# Reshaping a minibinder's interface with a SKP1-like protein

The target is a SKP1-like protein from flowering plants (Mesangiospermae), whose family serves as adaptors in SCF ubiquitin ligases. The site spans its C-terminal helices and loops, mixing nonpolar patches with charged side chains.

Target sequence: MSSTRKITLKSSDGETFEIDEVVAMESQTIKHVIEAGCVDDAGIPLLQVTRNILAKVIEYCKKHVEATSSEEKPSEDALNAWDTEFLKVDPYTLMKLTLAANYLNIKNLYDLTCKTIADMMKNKPPEEIRETFNIVNDYTPEEEAEVRQEHYQAFQWL

Starting binder, a helical design of 93 residues: SEIREKARYLARRGLGMEGADEEDEEALEHLEGAYYFLLQLRLRLLKASESGDEERVKELMEDFAVFKKIMKELVDMMDPEVLEEFREWIRRR

Predicted complex (target, then binder):
């Protein structure tokens, strides 16, 4: 006897997705909502994840649920290859997936996307990465000095 | 000039960049750039906090946490010699 209970998720831009509860449970954030009994007919609104990003998150979660529970369990190398191909996306989408994985507490996806971005940063000039994340240098010399003064405490983990 | 190139090559061999090559130098440069990016996010977070913009603070805290994780992954990818040069670079700043 297996559970086929469905969970409805609603993206920030209003699209709904109906997925198996076991797939939804890959997100610790959604799991907490389900376990607290806070799910109604309207579904679980995900106010920080757009439809296109949510679709990709669901695709990842379905694949990884399949990999751990099916009779045809793929090899670790096959799943790693799938993950690699899955993340062959433009850098903007990659960043959005990272933010979504963080928001939804999907540790495996979060770790994977952060590592993928880190690999990109290892292999590309910083100027290209700044453009990808839409961050401009708006330091004054005085502000730079202040940040340098504080980095000792903020970045001791380096 | 050949003289300057030779001097730079010899300095790298003498200054603890032993075994370093163009890929290691590029990796170090990219790591330094990522570090300045993290400083920029920190400054923006401090400014938003001082202005009392709670929604901006929440947004920037999420960005900073993500990029901090990315930085940790990047550091973990580095050869130990590159990472030690990076840490010495930080100390000199």
């Amino acid at each position: 006897m297996s559970s086929t209970r469905k969970i409805t998720l609603k993206s920030s831009d209003g699209e709904t997705f109906e997925i198996d509860e076991v797939v939804a449970m890959e997100s610790q954030t959604i799991k907490h909502v389900i376990e607290a009994g806070c799910v109604d007919d309207a579904g679980i609104p995900l106010l920080q994840v757009t439809r296109n990003i949510l679709a990709k998150v669901i695709e990842y979660c379905k694949k990884h649920v399949e990999a751990t529970s099916s009779e045809e369990k793929p090899s670790e190398d096959a799943l790693n290859a799938w993950d690699t191909e899955f993340l062959k996306v433009d850098p903007y989408t990659l960043m959005k997936l990272t933010l979504a994985a963080n928001y939804l507490n999907i540790k495996n996806l979060y770790d994977l996307t952060c590592k993928t971005i880190a690999d990109m940063m290892k292999n590309k000039p910083p100027e290209e990465i700044r453009e990808t994340f839409n961050i401009v240098n708006d330091y004054t010399p005085e502000e730079e000095a202040e940040v340098r003064q504080e980095h000792y405490q903020a970045f001791q983990w380096l | 000039s050949e003289i300057r190139e030779k001097a730079r090559y010899l300095a790298r061999r003498g200054l603890g960049m032993e075994g370093a090559d163009e890929e290691d130098e590029e990796a170090l440069e990219h790591l330094e750039g990522a570090y300045y990016f993290l400083l920029q996010l920190r400054l923006r977070l401090l400014k938003a906090s001082e202005s009392g913009d709670e929604e901006r603070v929440k947004e920037l805290m999420e960005d900073f946490a993500v990029f901090k994780k990315i930085m940790k992954e990047l550091v973990d990818m580095m050869d130990p010699e590159v990472l030690e040069e990076f840490r010495e670079w930080i100390r000199r700043r």

All structures here are models, and all effects on binding are computed from them rather than measured. Each step is compared with the baseline, the best design so far, and every swap is in the binder.

## 1. F64E and V66K

With F64E and V66K in helix 3, predicted affinity is lower. Phe64 rests on the target's Phe155, whereas glutamate finds no lasting partner. Lys66 trades valine's packing against target Thr98 and Asn102 for contact with Leu99 and a hydrogen bond to Gln48. The binder also sits differently, perhaps because charges replace nonpolar contacts.

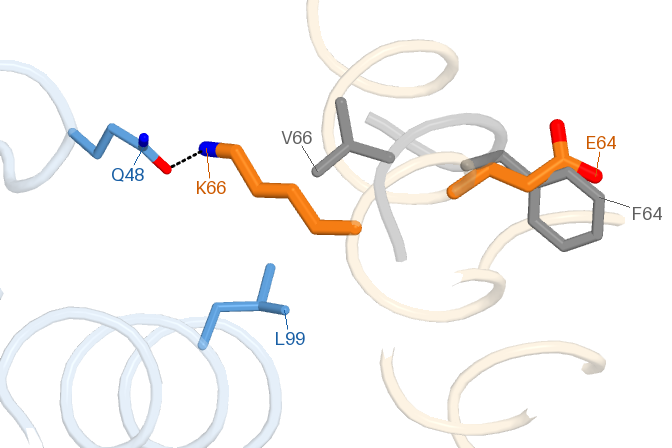
V66K and F64E with target Gln48 and Leu99, the old binder overlaid on the new pose, showing old side chains in gray, new in orange and target residues in blue. These views use one predicted model apiece and draw its polar contacts as dashes; the text goes by what most predictions agree on, which may be fewer bonds.

## 2. Y35N and F67M

Y35N with F67M is expected to give a far weaker binder. In the baseline, Tyr35 of helix 2 hydrogen-bonds to target His151 and touches Phe155 and Leu158, while Phe67 meets Met121. The variant cannot be placed reliably, possibly for want of these aromatic rings.

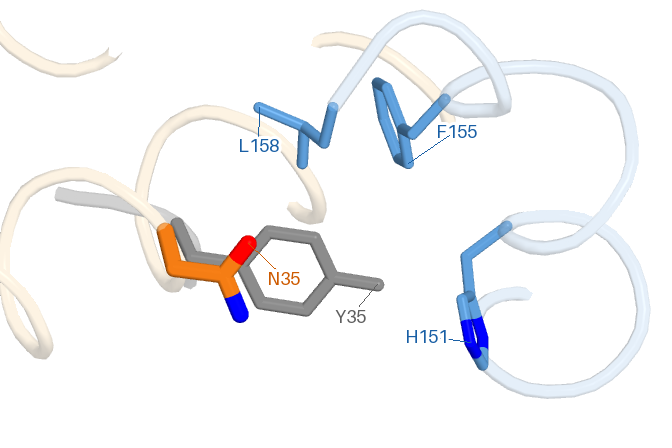
Y35N overlaid on the baseline pose, with target His151, Phe155 and Leu158.

## 3. A27M and M77I

A27M and M77I sharply reduce predicted binding. Ala27 only grazes target Lys122, but Met77, in helix 3, lies across Lys115, Ala118 and Asp119. No dependable complex emerges. Branched isoleucine may fit that surface less well than flexible methionine, or the added bulk at 27 may interfere.

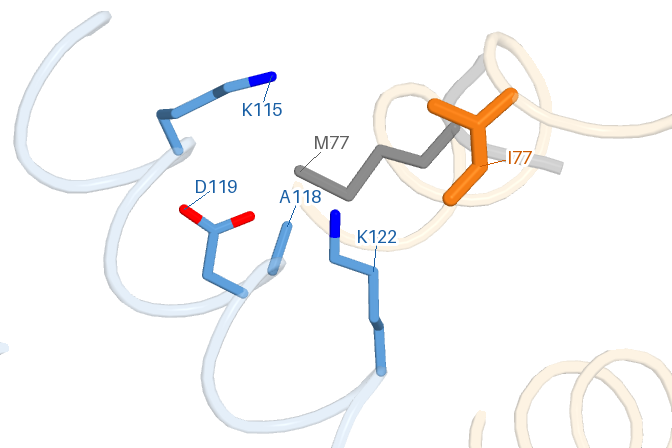
M77I with target Lys115, Ala118, Asp119 and Lys122.

## 4. Y35H and M77Q

Combining Y35H and M77Q is predicted to weaken binding greatly, and placement is again uncertain. Histidine keeps a ring but lacks tyrosine's reach toward target His151. Glutamine is about as long as methionine but polar, which may suit Ala118 poorly.

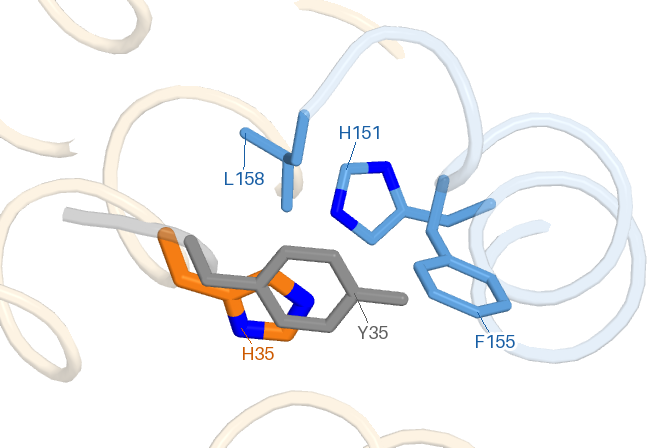
Y35H with target His151, Phe155 and Leu158.

## 5. L38F and L46H

After L38F and L46H in helix 2, predicted affinity is much lower. Leu38 nestles against target Phe155 and Trp157, while Leu46 hardly reaches Glu150. A rigid ring at 38 might disturb that fit, though no trustworthy pose is available to check.

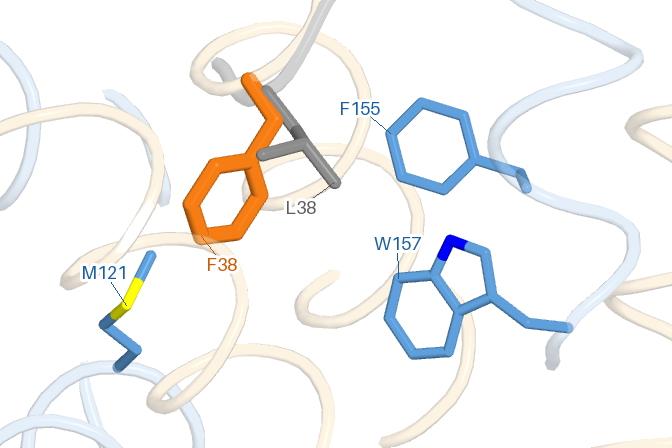
L38F with target Met121, Phe155 and Trp157.

## 6. F37Y and M78A

F37Y plus M78A leaves predicted binding greatly reduced and the docking unresolved. Phe37 sits against target Phe133 and Ile135, a nonpolar setting that may not satisfy a hydroxyl. Alanine also removes most of the loop side chain that touches target Lys122.

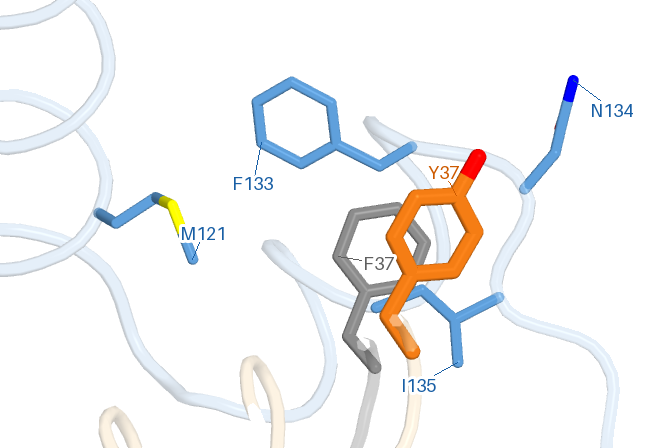
F37Y with target Met121, Phe133, Asn134 and Ile135.

## 7. K68W and M77T

The K68W and M77T variant is expected to be a much weaker binder, with no settled orientation. Lys68 lies against target Trp157, where a bulky ring may not fit. Threonine, like isoleucine and glutamine before it, may fail to reproduce Met77's long nonpolar surface, but each came with another swap.

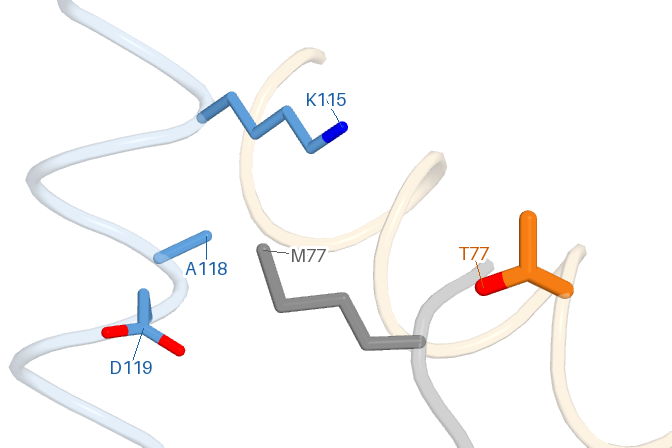
M77T overlaid on the baseline pose, with target Lys115, Ala118 and Asp119.

## 8. L38W and F86M

With L38W and F86M, predicted affinity is far lower. Tryptophan brings a very different shape to leucine's place beside target Phe155 and Trp157, and helix 4 loses the ring that covers target Leu158. Either could explain why the complex becomes uncertain.

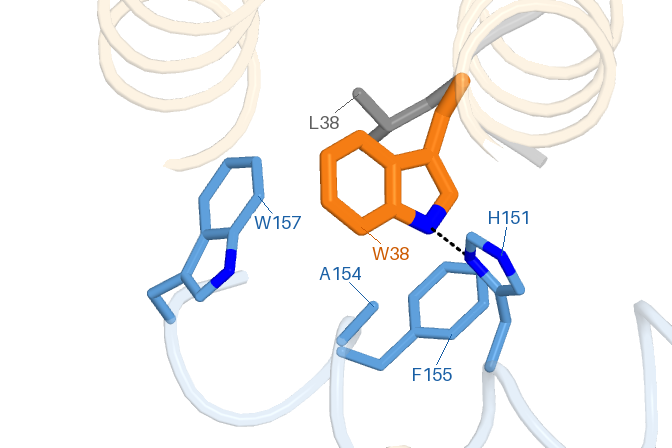
L38W with target His151, Ala154, Phe155 and Trp157.

## 9. Q40S and R44Y

Q40S and R44Y are predicted to weaken binding severely, leaving no credible arrangement. Both face a target loop from helix 2: Gln40 touches Asn137 and Tyr139, while Arg44 contacts Ile135, hydrogen-bonds to the Val136 backbone and forms a salt bridge with Asp138. Serine is probably too short, and tyrosine lacks the charge.

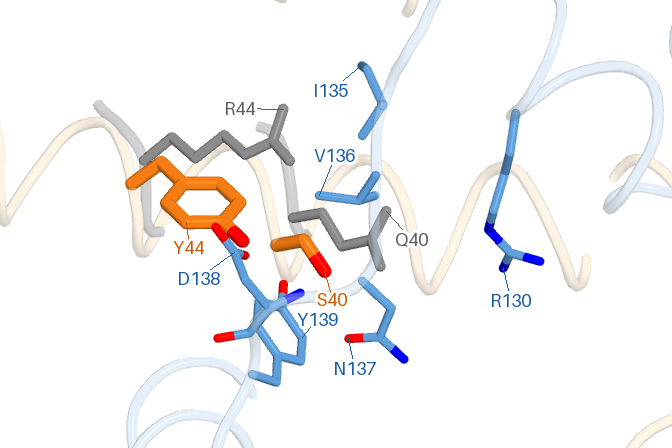
R44Y and Q40S overlaid on the baseline pose, with the target loop from Ile135 to Tyr139.

## 10. F37Y and L39E

Pairing F37Y with L39E also sharply reduces predicted binding. The hydroxyl returns near target Phe133 and Ile135, and a carboxylate replaces the leucine against Phe155. Burying polar groups is a plausible cost, although the binder's position is unresolved.

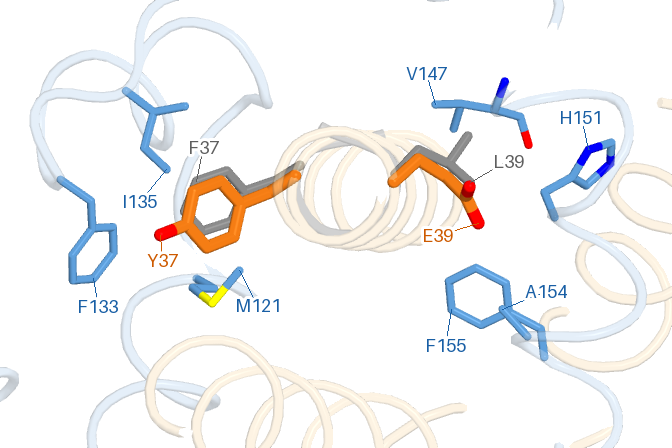
F37Y and L39E with target residues including Phe133, Ile135 and Phe155.

## 11. R44K and R93Q

R44K with R93Q is expected to make a far weaker binder, without a reliable pose. Glutamine removes a like charge near target Arg148, which should help, so suspicion falls on position 44. Lysine keeps the charge but, like tyrosine, lacks the guanidinium group that engages Asp138 and the Val136 backbone.

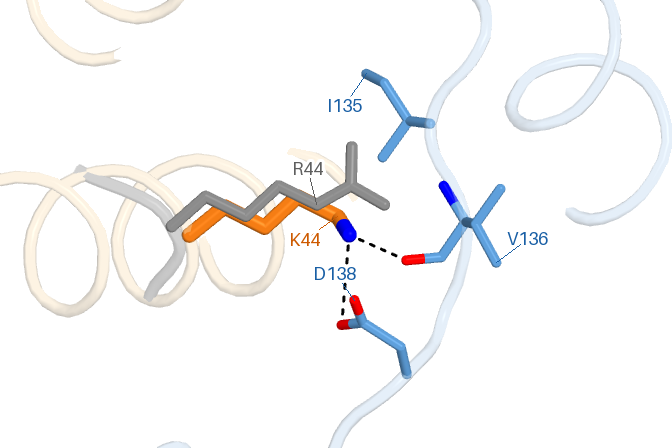
R44K with target Ile135, Val136 and Asp138.

## 12. L38M and F64L

For L38M and F64L, predicted affinity is much lower and docking is uncertain. Both original residues contact target Phe155, and both replacements stay nonpolar. Since smaller changes at 38 fare poorly alongside larger ones, exact shape may matter here, though losing Phe64's ring could suffice.

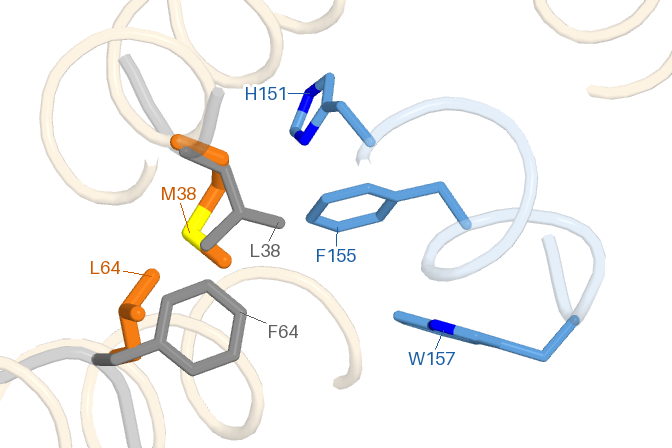
L38M and F64L with target His151, Phe155 and Trp157.

## 13. L41D and K72L

L41D and K72L greatly reduce predicted binding, and no convincing complex forms in the model. Aspartate puts a charge where Leu41 meets target Ile135, a likely mismatch. Leucine also shortens the side chain lying along target Trp157. The starting design remains the baseline.

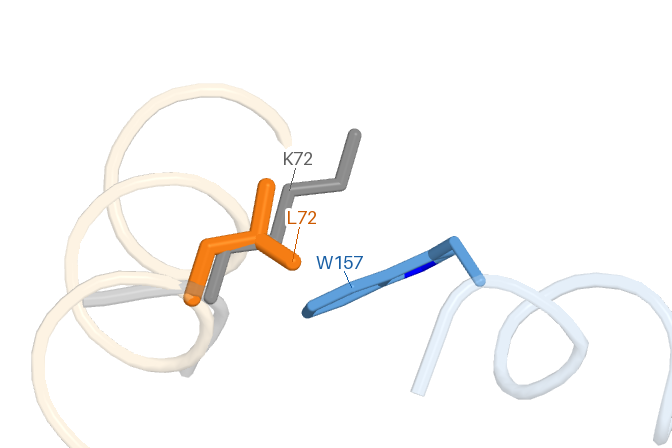
K72L with target Trp157.

## 14. G33D and E62N

G33D and E62N are predicted to strengthen binding. Gly33 only brushes target Pro126 and Arg130, whereas aspartate forms a salt bridge with Arg130. Glu62 scarcely reaches target Gln48 and Asn102, but the shorter, neutral asparagine hydrogen-bonds to Asn102 and the Leu99 backbone.

Nearby, binder Glu26 and Glu29 settle against Pro126, and Glu29 also pairs with Arg130. Binder His30 loses contact with Asn123, its packing on Lys124 and its bond to the Lys122 backbone. The new polar partnerships plausibly outweigh these losses, and both swaps enter the baseline.

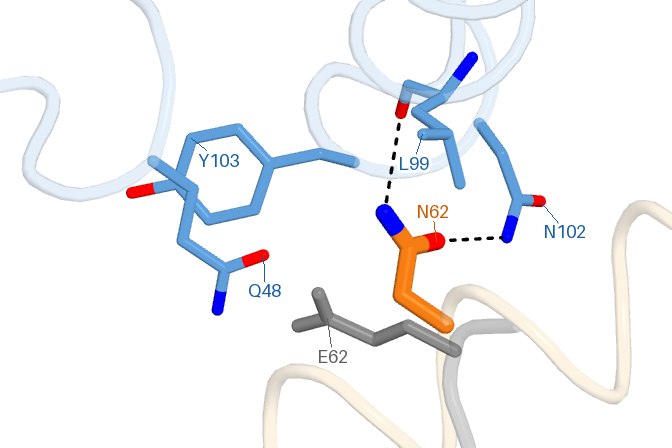
E62N with target Gln48, Leu99, Asn102 and Tyr103.

## 15. H30N and D63V

Adding H30N and D63V improves predicted binding. Asn30 preserves histidine's hydrogen bonds to the target backbone at Met121 and Lys124, and its packing against Met121, Pro126 and Ile129. The visible change is at 63, where valine covers target Leu99, which aspartate hardly touches. That nonpolar match may explain the gain, though neither swap is tested alone.

Contacts also shuffle around the target's tail: binder Tyr35 moves from Phe155 to Leu158, Leu39 moves from His151 to Phe155, Leu38 gains Trp157, and Met71 leaves Phe155. Both swaps are kept.

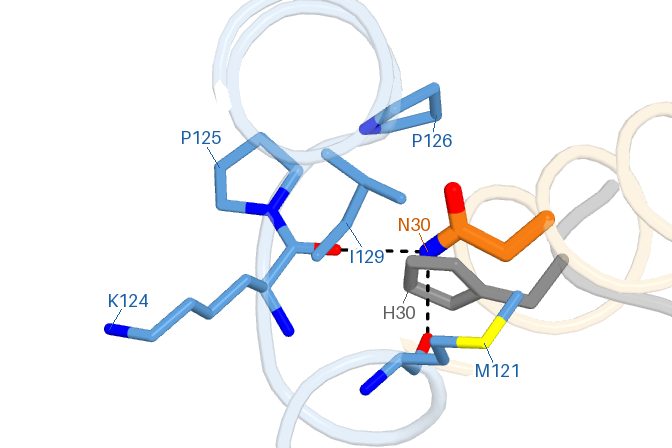
H30N with target Met121, Lys124, Pro125, Pro126 and Ile129.

## 16. N62Y and R87L

With N62Y and R87L, predicted affinity is far lower and the pose becomes unreliable. Tyrosine is probably too long to reproduce Asn62's hydrogen bond to target Asn102. Leucine's side chain cannot make the bond from Arg87, in helix 4, to the backbone of target Leu158. Neither swap is retained.

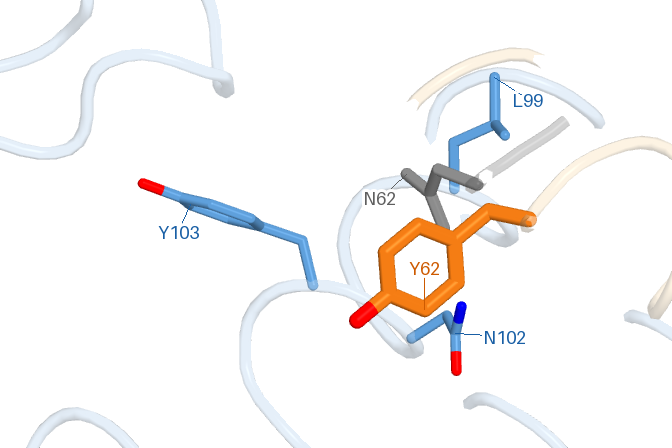
N62Y overlaid on the baseline pose, with target Leu99, Asn102 and Tyr103.

## 17. I3P and Q40R

I3P and Q40R yield what is expected to be a stronger binder. Position 3, in helix 1, makes no persistent target contact either way. Gln40 hydrogen-bonds in this baseline to target Asp138 and the Val136 backbone; arginine exchanges those bonds for a salt bridge with Asp138 while still lying against Tyr139. Binder Tyr35 also regains Phe155. Charge pairing is the likelier explanation, though proline could act indirectly, and both swaps stay.

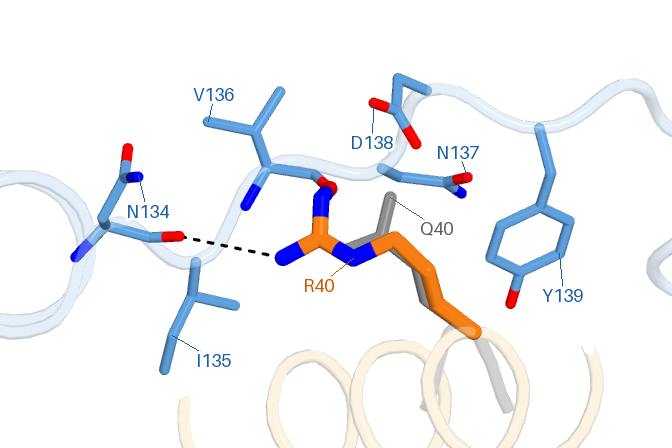
Q40R with the target loop from Asn134 to Tyr139.

## What the target wants

The best design carries I3P, H30N, G33D, Q40R, E62N and D63V. It is expected to be a far stronger binder than the start, and its interface is modelled with confidence.

Final binder: SEPREKARYLARRGLGMEGADEEDEEALENLEDAYYFLLRLRLRLLKASESGDEERVKELMNVFAVFKKIMKELVDMMDPEVLEEFREWIRRR

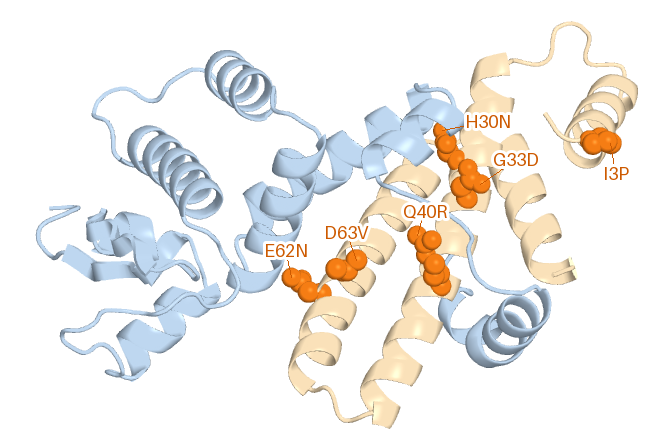
The final complex, with the target in pale blue, the binder in pale orange and the changed side chains as orange spheres.

The predictions favor keeping the binder's nonpolar face intact: Tyr35 and Leu38 against target Phe155, Phe37 against Ile135, Met71, Phe86 and Ile90 around Leu158, and Ile70, Leu74 and Met77 over Ala118. Valines at 63 and 66 suit target Leu99.

Around that face, they favor matched polar groups: acids at binder positions 29 and 33 for target Arg130, arginines at 40 and 44 for Asp138, and Lys69 for Asp111. Asn62 supplies hydrogen bonds to target Asn102 and the Leu99 backbone, while Asn30 and Arg87 bond to the target's main chain.

They disfavor adding charge to nonpolar contacts, reshaping residues that already pack well, and replacing Arg44 or Arg87. Because swaps always come in pairs, these position-level preferences remain inferences, but the most promising openings appear to be residues that almost reach the target and can be given a complementary side chain.